# Recognizing a strand edge on a CheX-like domain

An exposed strand edge poses a double chemical problem. Its backbone offers hydrogen bonds to a partner that lines up with it, but that partner must also accommodate the surrounding side chains, which here included both aliphatic and charged groups. The target was a chemotaxis phosphatase CheX-like domain-containing protein from Acidobacteriota, and its partner was a 74-residue minibinder. All structures and binding effects described here were computed, not measured.

Target sequence: MRLDFVKIFVDSTALMFRELIGPTVEVPSIAMKPSPVASREVMAIIGLAGEAQGRVIFDMDLFTAVQLAGHLLGEPSPGMTPLVRSSIAELASMAIGRAISQINDCGTKINMTPPTVITGANLVSYDQCFETLVAPIATAYGEVRVNITIQDLD

Starting binder sequence: FIGFPDDDNGRYRVEHLAKGVEFTLIITKKDGKIEVDVYDPEKNPLHEDVYIDVLREQFGIDVDDPNVTYRVVN

Predicted starting complex, target first:
């Protein structure tokens, strides 16, 4: 597990939310969780490939996703729409893309996939080979958890 | 992999942005069997590779497993 990269992903995500919705964004703790990890209603999944491999999952409840999207779009959303899901995908892409640029500048070359957004109830995620690091990000609209699995190639 | 409790069902909306494909999955687990219904209003047969890939990569479900019943509905 590359804990240095985990910190970069978490810090980049927190900074992006602070820039987007204001200075009340906090990251109280980062915890290692065994698999499986309980999730909420909305997941944005980004694959990582290159000199390190893994994935990053942003999970949040439905209300938080709708409110974040409404803020980004400048108008309230009536609920979970395709535009809300696209907005959450864009938020995840911005946070992780910034972190990847920083990691690449330090000499480790990795790439990200475009996000896959999955919504549903009682979501649980697994990582068969690795423990997952979970960082809750507290926002004015609710908690967004960043779930990170990343390791070097041999 | 994405999952849910045994002897329950899950309804999932999937947006696969790399391929520009959206669909709904209904997955039921009962007695060691998995039933997967795929709902895509566009009815484009070229999307089927995306469904199979998402099921494998994100849900850990192989549509060719004898314990899996898989169908595209609509």
């Amino acid at each position: 597990m590359r804990l240095d990269f985990v910190k970069i992903f978490v810090d980049s995500t927190a900074l992006m939310f602070r820039e987007l919705i204001g200075p009340t964004v906090e990251v109280p703790s980062i915890a290692m969780k065994p698999s499986p990890v309980a999730s909420r209603e909305v997941m944005a999944i980004i694959g990582l490939a290159g000199e390190a491999q893994g994935r990053v999952i942003f999970d949040m409840d439905l209300f938080t996703a709708v409110q974040l999207a409404g803020h980004l779009l400048g108008e309230p959303s009536p609920g979970m729409t395709p535009l809300v899901r696209s907005s959450i995908a864009e938020l995840a892409s911005m946070a992780i893309g910034r972190a990847i640029s920083q990691i690449n500048d330090c000499g480790t070359k990795i790439n990200m996939t475009p996000p896959t957004v999955i919504t549903g109830a009682n979501l649980v995620s697994y990582d068969q080979c690795f423990e997952t690091l979970v960082a809750p990000i507290a926002t004015a609209y609710g908690e967004v958890r960043v779930n990170i699995t990343i390791q070097d190639l041999d | 992999f994405i999952g849910f409790p045994d002897d329950d069902n899950g309804r999932y909306r999937v947006e696969h942005l790399a391929k520009g494909v959206e669909f709904t999955l209904i997955i039921t687990k009962k007695d060691g069997k998995i039933e997967v219904d795929v709902y895509d209003p566009e009815k484009n047969p070229l999307h089927e590779d995306v469904y199979i890939d998402v099921l494998r990569e994100q849900f850990g479900i192989d549509v060719d497993d004898p314990n899996v019943t898989y169908r595209v509905v609509n």

In the starting model, binder F1 and G3, on the first strand, formed backbone hydrogen bonds with target Y126 and V124. On the second strand, binder R13, E15 and L17 did likewise with target T119, V117 and P115. Binder I2, Y12, V14, Q58 and F59 gathered around target I118, while E15 formed a salt bridge with R85 on a target helix.

Each variant was compared with the baseline, the best design up to that point. Substitutions always refer to the binder.

## 1. V14K+E15K

V14K+E15K weakened the modelled interaction. In the baseline, binder V14 lay against target I118 and binder E15 paired with target R85. The variant could not be placed reliably, so its contacts are unknown. A charge beside an aliphatic surface and a cation facing arginine were both plausible liabilities.

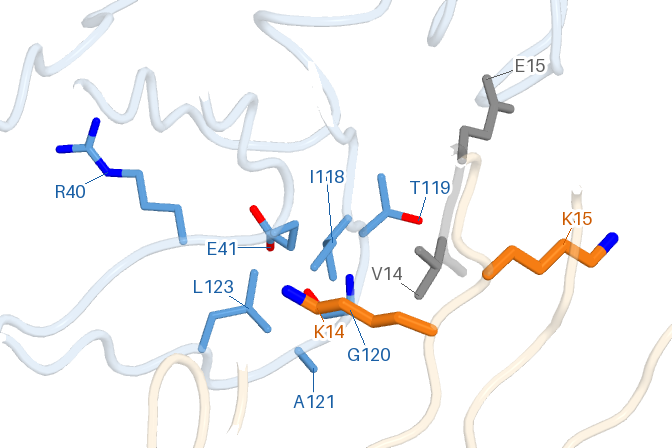
V14K+E15K laid onto the baseline pose, with old side chains gray, new ones orange, and target residues, including I118, T119 and L123, blue. Throughout, dashed lines are the polar contacts of just the one model drawn; the text goes by what most predictions agree on, which may be fewer bonds.

## 2. P5T+Q58V

With P5T+Q58V, the modelled interaction was essentially unchanged. Neither proline nor threonine at binder loop position 5 held a steady contact. On the binder's helix, valine met target I45 and I118 as glutamine had, suggesting that this contact did not require an amide.

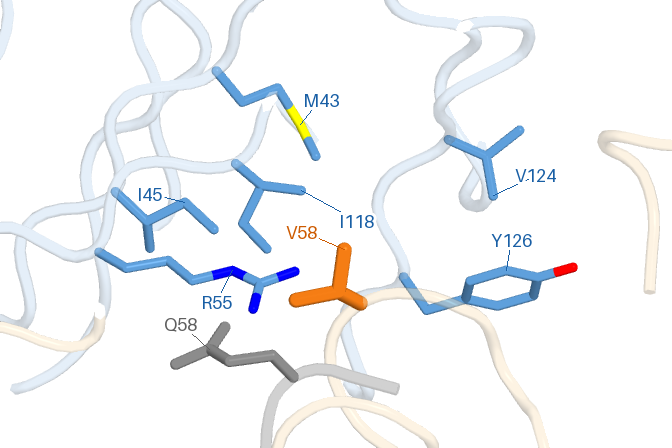
Q58V with target M43, I45 and I118.

## 3. I2K+F59D

The modelled interaction became weaker with I2K+F59D, and no dependable pose emerged. Binder I2 had rested on target M43 and I118, and binder F59 on the same isoleucine. Both substitutions introduced charges that are costly to strip of water, which probably suited this nonpolar patch poorly.

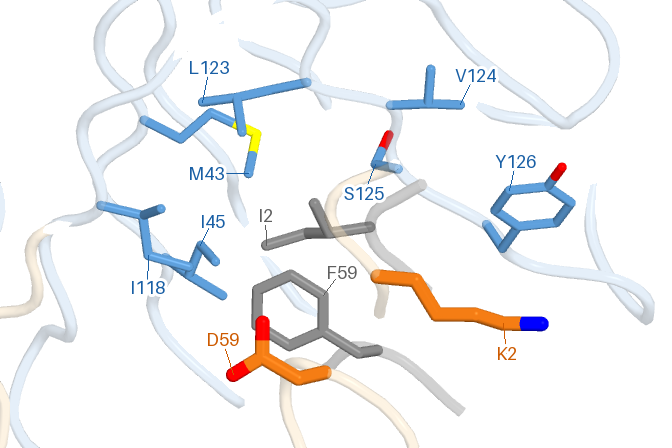
I2K+F59D with target M43, I45 and I118.

## 4. P5Y+E15Q

P5Y+E15Q made no appreciable difference to the modelled interaction. Binder Y5 found no lasting partner. Binder Q15 gave up the salt bridge but hydrogen-bonded to target R85 and S86, keeping its backbone bond to target V117. Neutral polar contacts could apparently stand in for the ion pair.

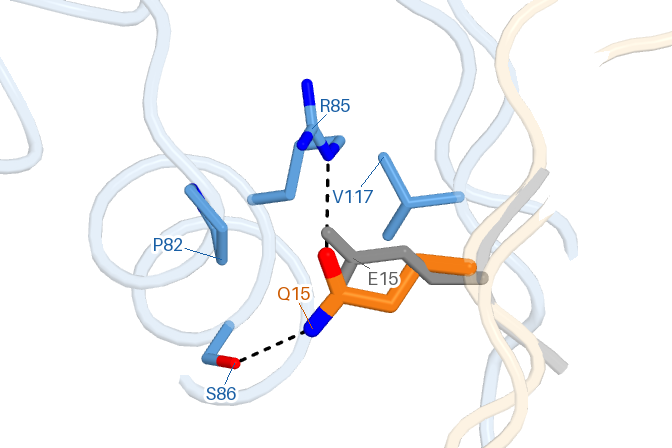
E15Q with target R85, S86 and V117.

## 5. F1L+R13L

After F1L+R13L, predicted binding stayed about level. Binder L1 kept the backbone bond to target Y126 but lost the phenyl ring's packing against target Y126 and Q128. Leucine at binder position 13 removed a positive charge near target R85, but the backbone bond to target T119 disappeared too. Gains and losses may have cancelled.

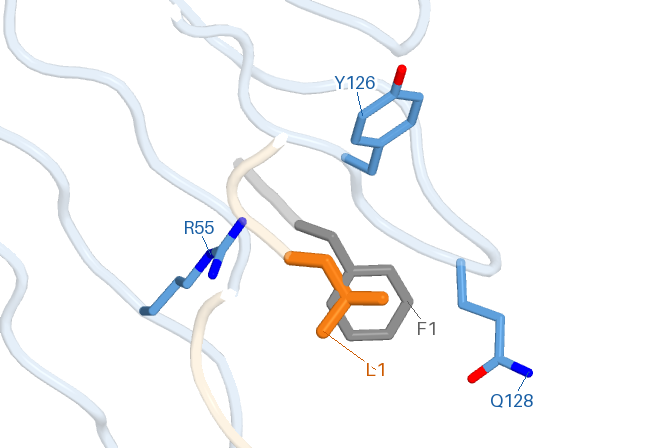
F1L with target R55, Y126 and Q128.

## 6. F1Y+R13L

F1Y+R13L left the modelled interaction much as it was. Binder Y1 retained only the backbone bond to target Y126. This time binder L13 preserved its bond to target T119 and leaned against target R85. Even so, removing the like charge brought no evident gain, which suggested that the repulsion was mild.

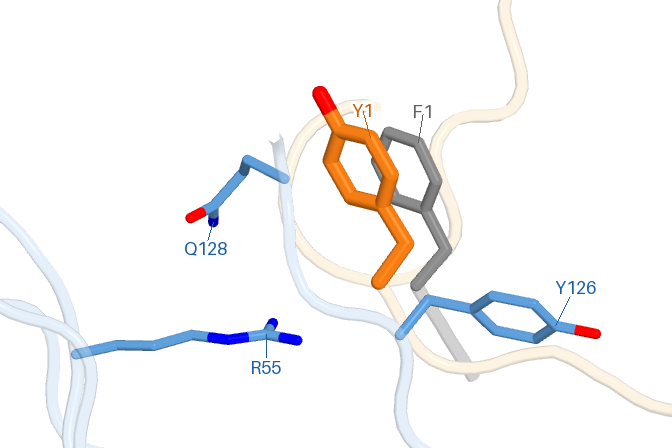
F1Y with target R55, Y126 and Q128.

## 7. P5K+E15D

P5K+E15D strengthened the modelled interaction and became the baseline. Where proline had made no steady contact, binder K5 formed a backbone hydrogen bond with target N122 and packed against target N122 and V124. The shorter binder D15 kept both the salt bridge to target R85 and the backbone bond to target V117.

Extended backbone pairing was a plausible source of the gain, although the substitutions were not tested separately. Simply removing proline seemed insufficient, since threonine and tyrosine had not made this bond.

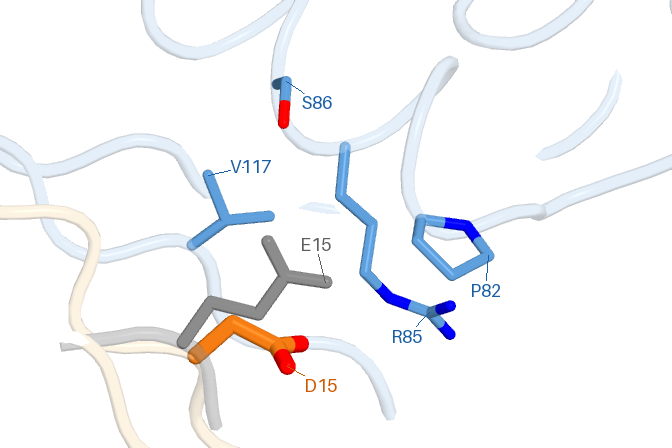
E15D with target R85, S86 and V117.

## 8. R11L+D15K

The modelled interaction was far weaker with R11L+D15K, which yielded no trustworthy pose. Binder R11 had only grazed target G120, whereas binder D15 had paired with target R85. As in variant 1, lysine facing arginine was a likely cause, though again a second substitution accompanied it.

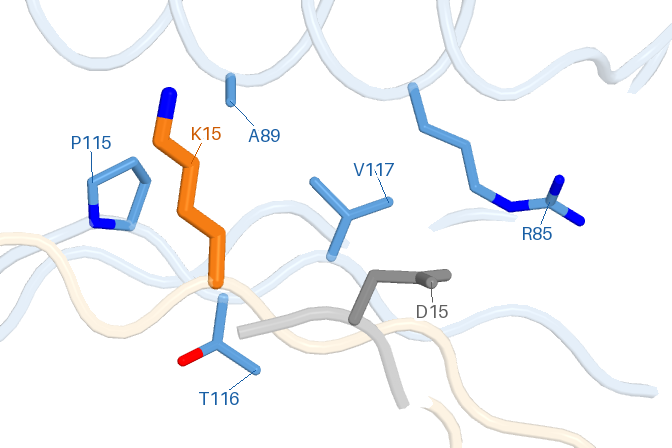
D15K laid onto the baseline pose, with target R85, A89 and V117.

## 9. F4Q+V14Q

F4Q+V14Q greatly weakened the modelled interaction and left the binder's placement uncertain. Binder F4 had brushed the target around N122 and V124, and binder V14 had covered part of target I118. The polar amides may have disrupted nonpolar packing at the interface or within the binder itself.

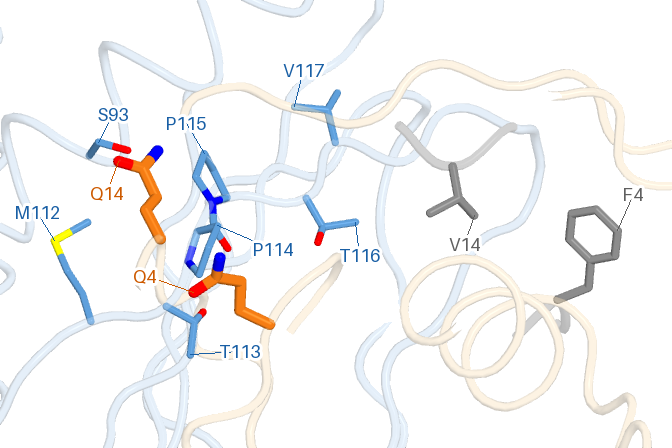
F4Q+V14Q laid onto the baseline pose, with target P114, P115, T116 and V117.

## 10. F4I+Q58R

A weaker modelled interaction followed F4I+Q58R, with no reliable geometry to inspect. In this baseline, binder Q58 hydrogen-bonded to target T116. A long cation may have fitted poorly beside target I45 and I118, but losing the ring at binder position 4 could also have mattered.

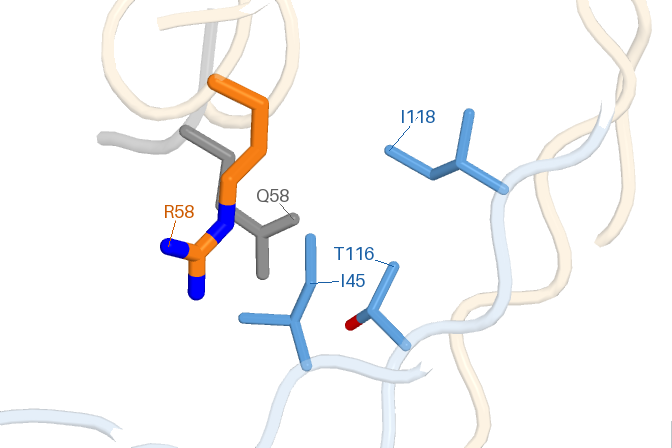
Q58R with target I45, T116 and I118.

## 11. I2L+D15E

I2L+D15E left predicted binding about the same, although the pose shifted. Binder L2 still met target M43, I45 and S125, but no longer I118. Binder E15 kept the salt bridge while its backbone bond moved from target V117 to T119. Either acid seemed acceptable, indirectly favoring binder K5 as the explanation for variant 7.

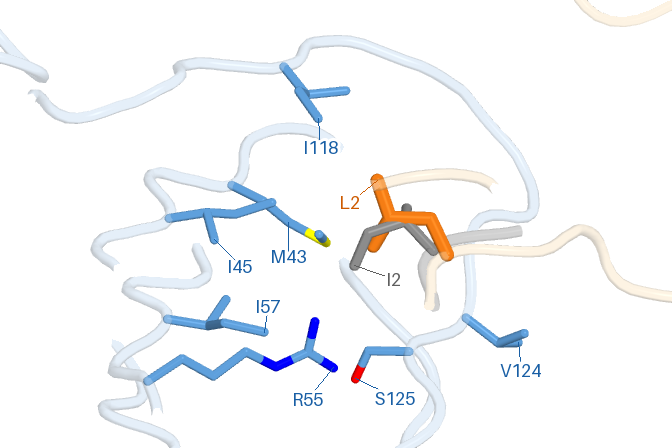
I2L with target M43, I45, I118 and S125.

## 12. F1I+I2V

The modelled interaction held steady with F1I+I2V. Binder I1 kept the backbone bond to target Y126 and added packing against it. The smaller binder V2 reached target M43 but lost I45, I118 and S125. New contacts elsewhere, including binder H16 against target I118, may have compensated.

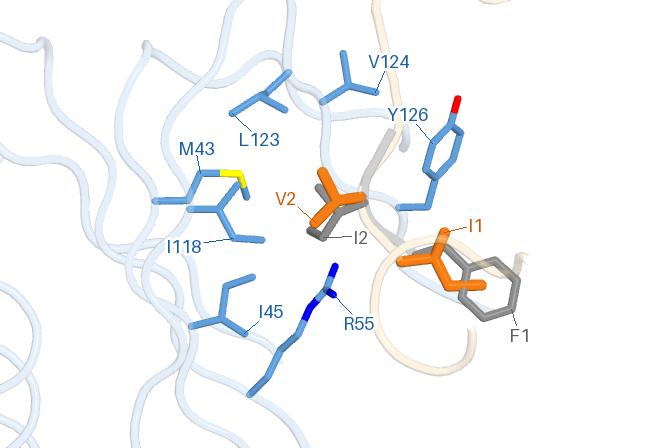
F1I+I2V with target M43, I45, I118 and Y126.

## 13. F1L+D6T

F1L+D6T made the modelled interaction much weaker, and no convincing pose remained. The old contacts did not explain this: binder D6 had no steady target partner, and leucine at position 1 had preserved the bond to target Y126 in variant 5. The aspartate may have helped shape the binder's loop.

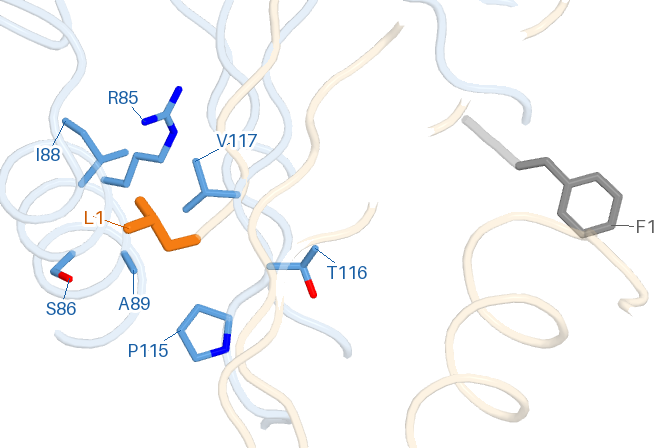
F1L laid onto the baseline pose, with target R85, S86 and V117.

## 14. I2W+R13L

I2W+R13L produced no clear change in the modelled interaction. The large indole of binder W2 spread across target M43, I45, I57 and L123 through S125, while binder L13 kept the backbone bond to target T119. However, binder K5 lost its hold on target N122, perhaps offsetting the broader packing.

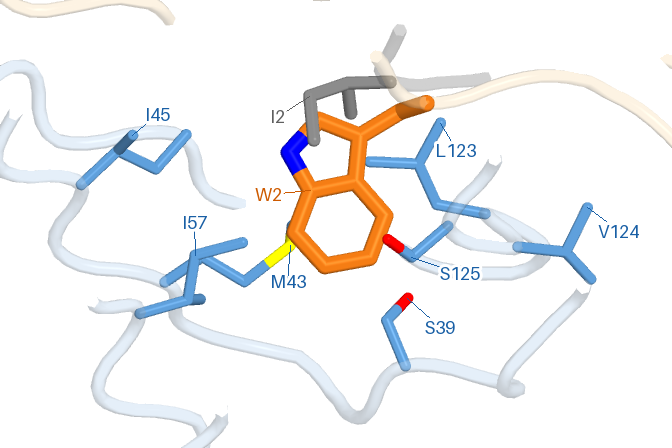
I2W with target M43, I45, I57 and L123.

## 15. K5R+R13K

K5R+R13K weakened the modelled interaction, despite conserving both charges. Binder K13 reproduced arginine's contacts with target R85 and T119. Binder R5, in contrast, lost the backbone bond to target N122 and all steady packing, making position 5 the likelier cause. Positive charge alone was apparently not enough there.

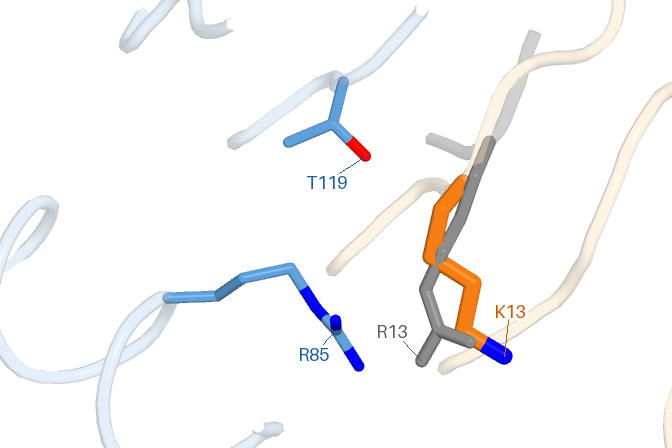
R13K with target R85 and T119.

## 16. Q58L+F59Y

With Q58L+F59Y, the modelled interaction became far stronger, and both substitutions joined the baseline. Binder L58 exchanged glutamine's hydrogen bond to target T116 for packing against target I45. Binder Y59 touched target I118 only lightly, where phenylalanine had packed against it. Elsewhere, binder H16 met target I118, and binder R13 no longer crowded target R85.

Leucine plausibly suited the aliphatic patch, but valine had brought no gain in variant 2. Leucine's longer reach, the tyrosine and the rearranged contacts could each have contributed.

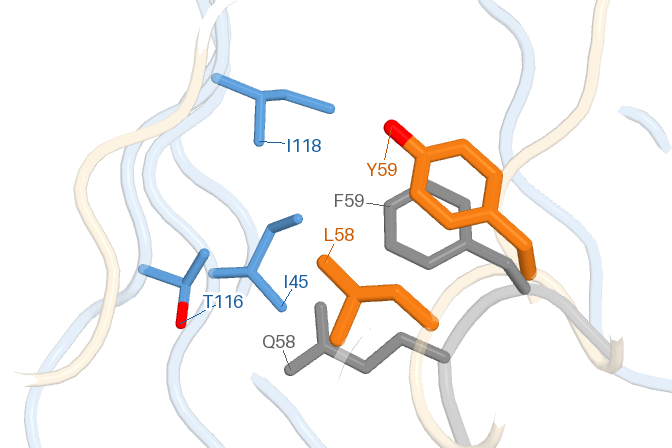
Q58L+F59Y with target I45, T116 and I118.

## 17. K5E+Y59A

K5E+Y59A gave a weaker modelled interaction. Binder E5 lay against target V124 but lacked the backbone bond to target N122, and binder A59 lost tyrosine's light contact with target I118. Binder H16 also left that isoleucine. Either substitution could have been responsible, and neither was retained.

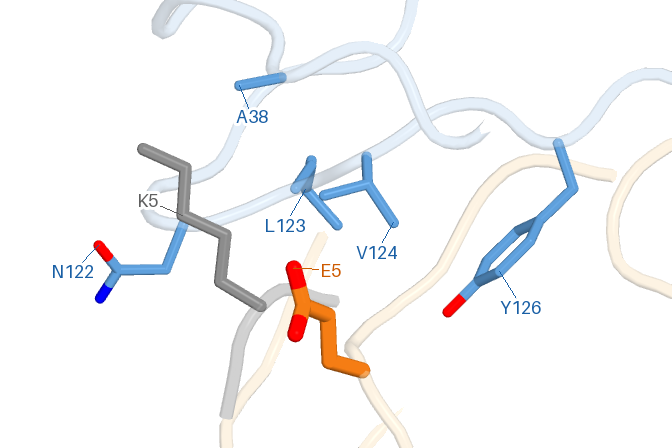
K5E with target N122, L123 and V124.

## The resulting design and the target's preferences

Variant 16 was the best design overall. It carried P5K+E15D+Q58L+F59Y, with a confidently predicted interface and a far stronger modelled interaction than the starting binder.

Final binder sequence: FIGFKDDDNGRYRVDHLAKGVEFTLIITKKDGKIEVDVYDPEKNPLHEDVYIDVLRELYGIDVDDPNVTYRVVN

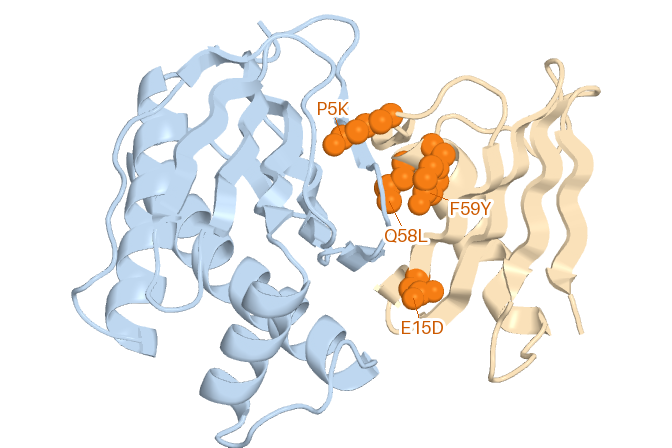
The whole final complex, with the target pale blue, the binder pale orange and side chains that differ from the start as orange spheres.

The predictions favored extensive backbone pairing. In the final model, binder positions 1, 3 and 5 bonded to target Y126, V124 and N122, and positions 15 and 17 to target T119 and V117. Position 1 accepted several bulky side chains, whereas only lysine, of those tried at position 5, supported the bond to target N122.

Near target R85, the predictions favored an acid or neutral amide at binder position 15, although binder E22 supplied the final salt bridge. Variants with lysine at 15 fared poorly, as did those replacing binder F4 or D6, always alongside another substitution.

Over target M43, I45 and I118, the predictions favored a largely nonpolar cover: a hydrophobic residue at binder position 2, where size mattered little, valine at 14, and leucine at 58 together with tyrosine at 59. They argued against charges at any of these positions, glutamine at 14 and alanine at 59.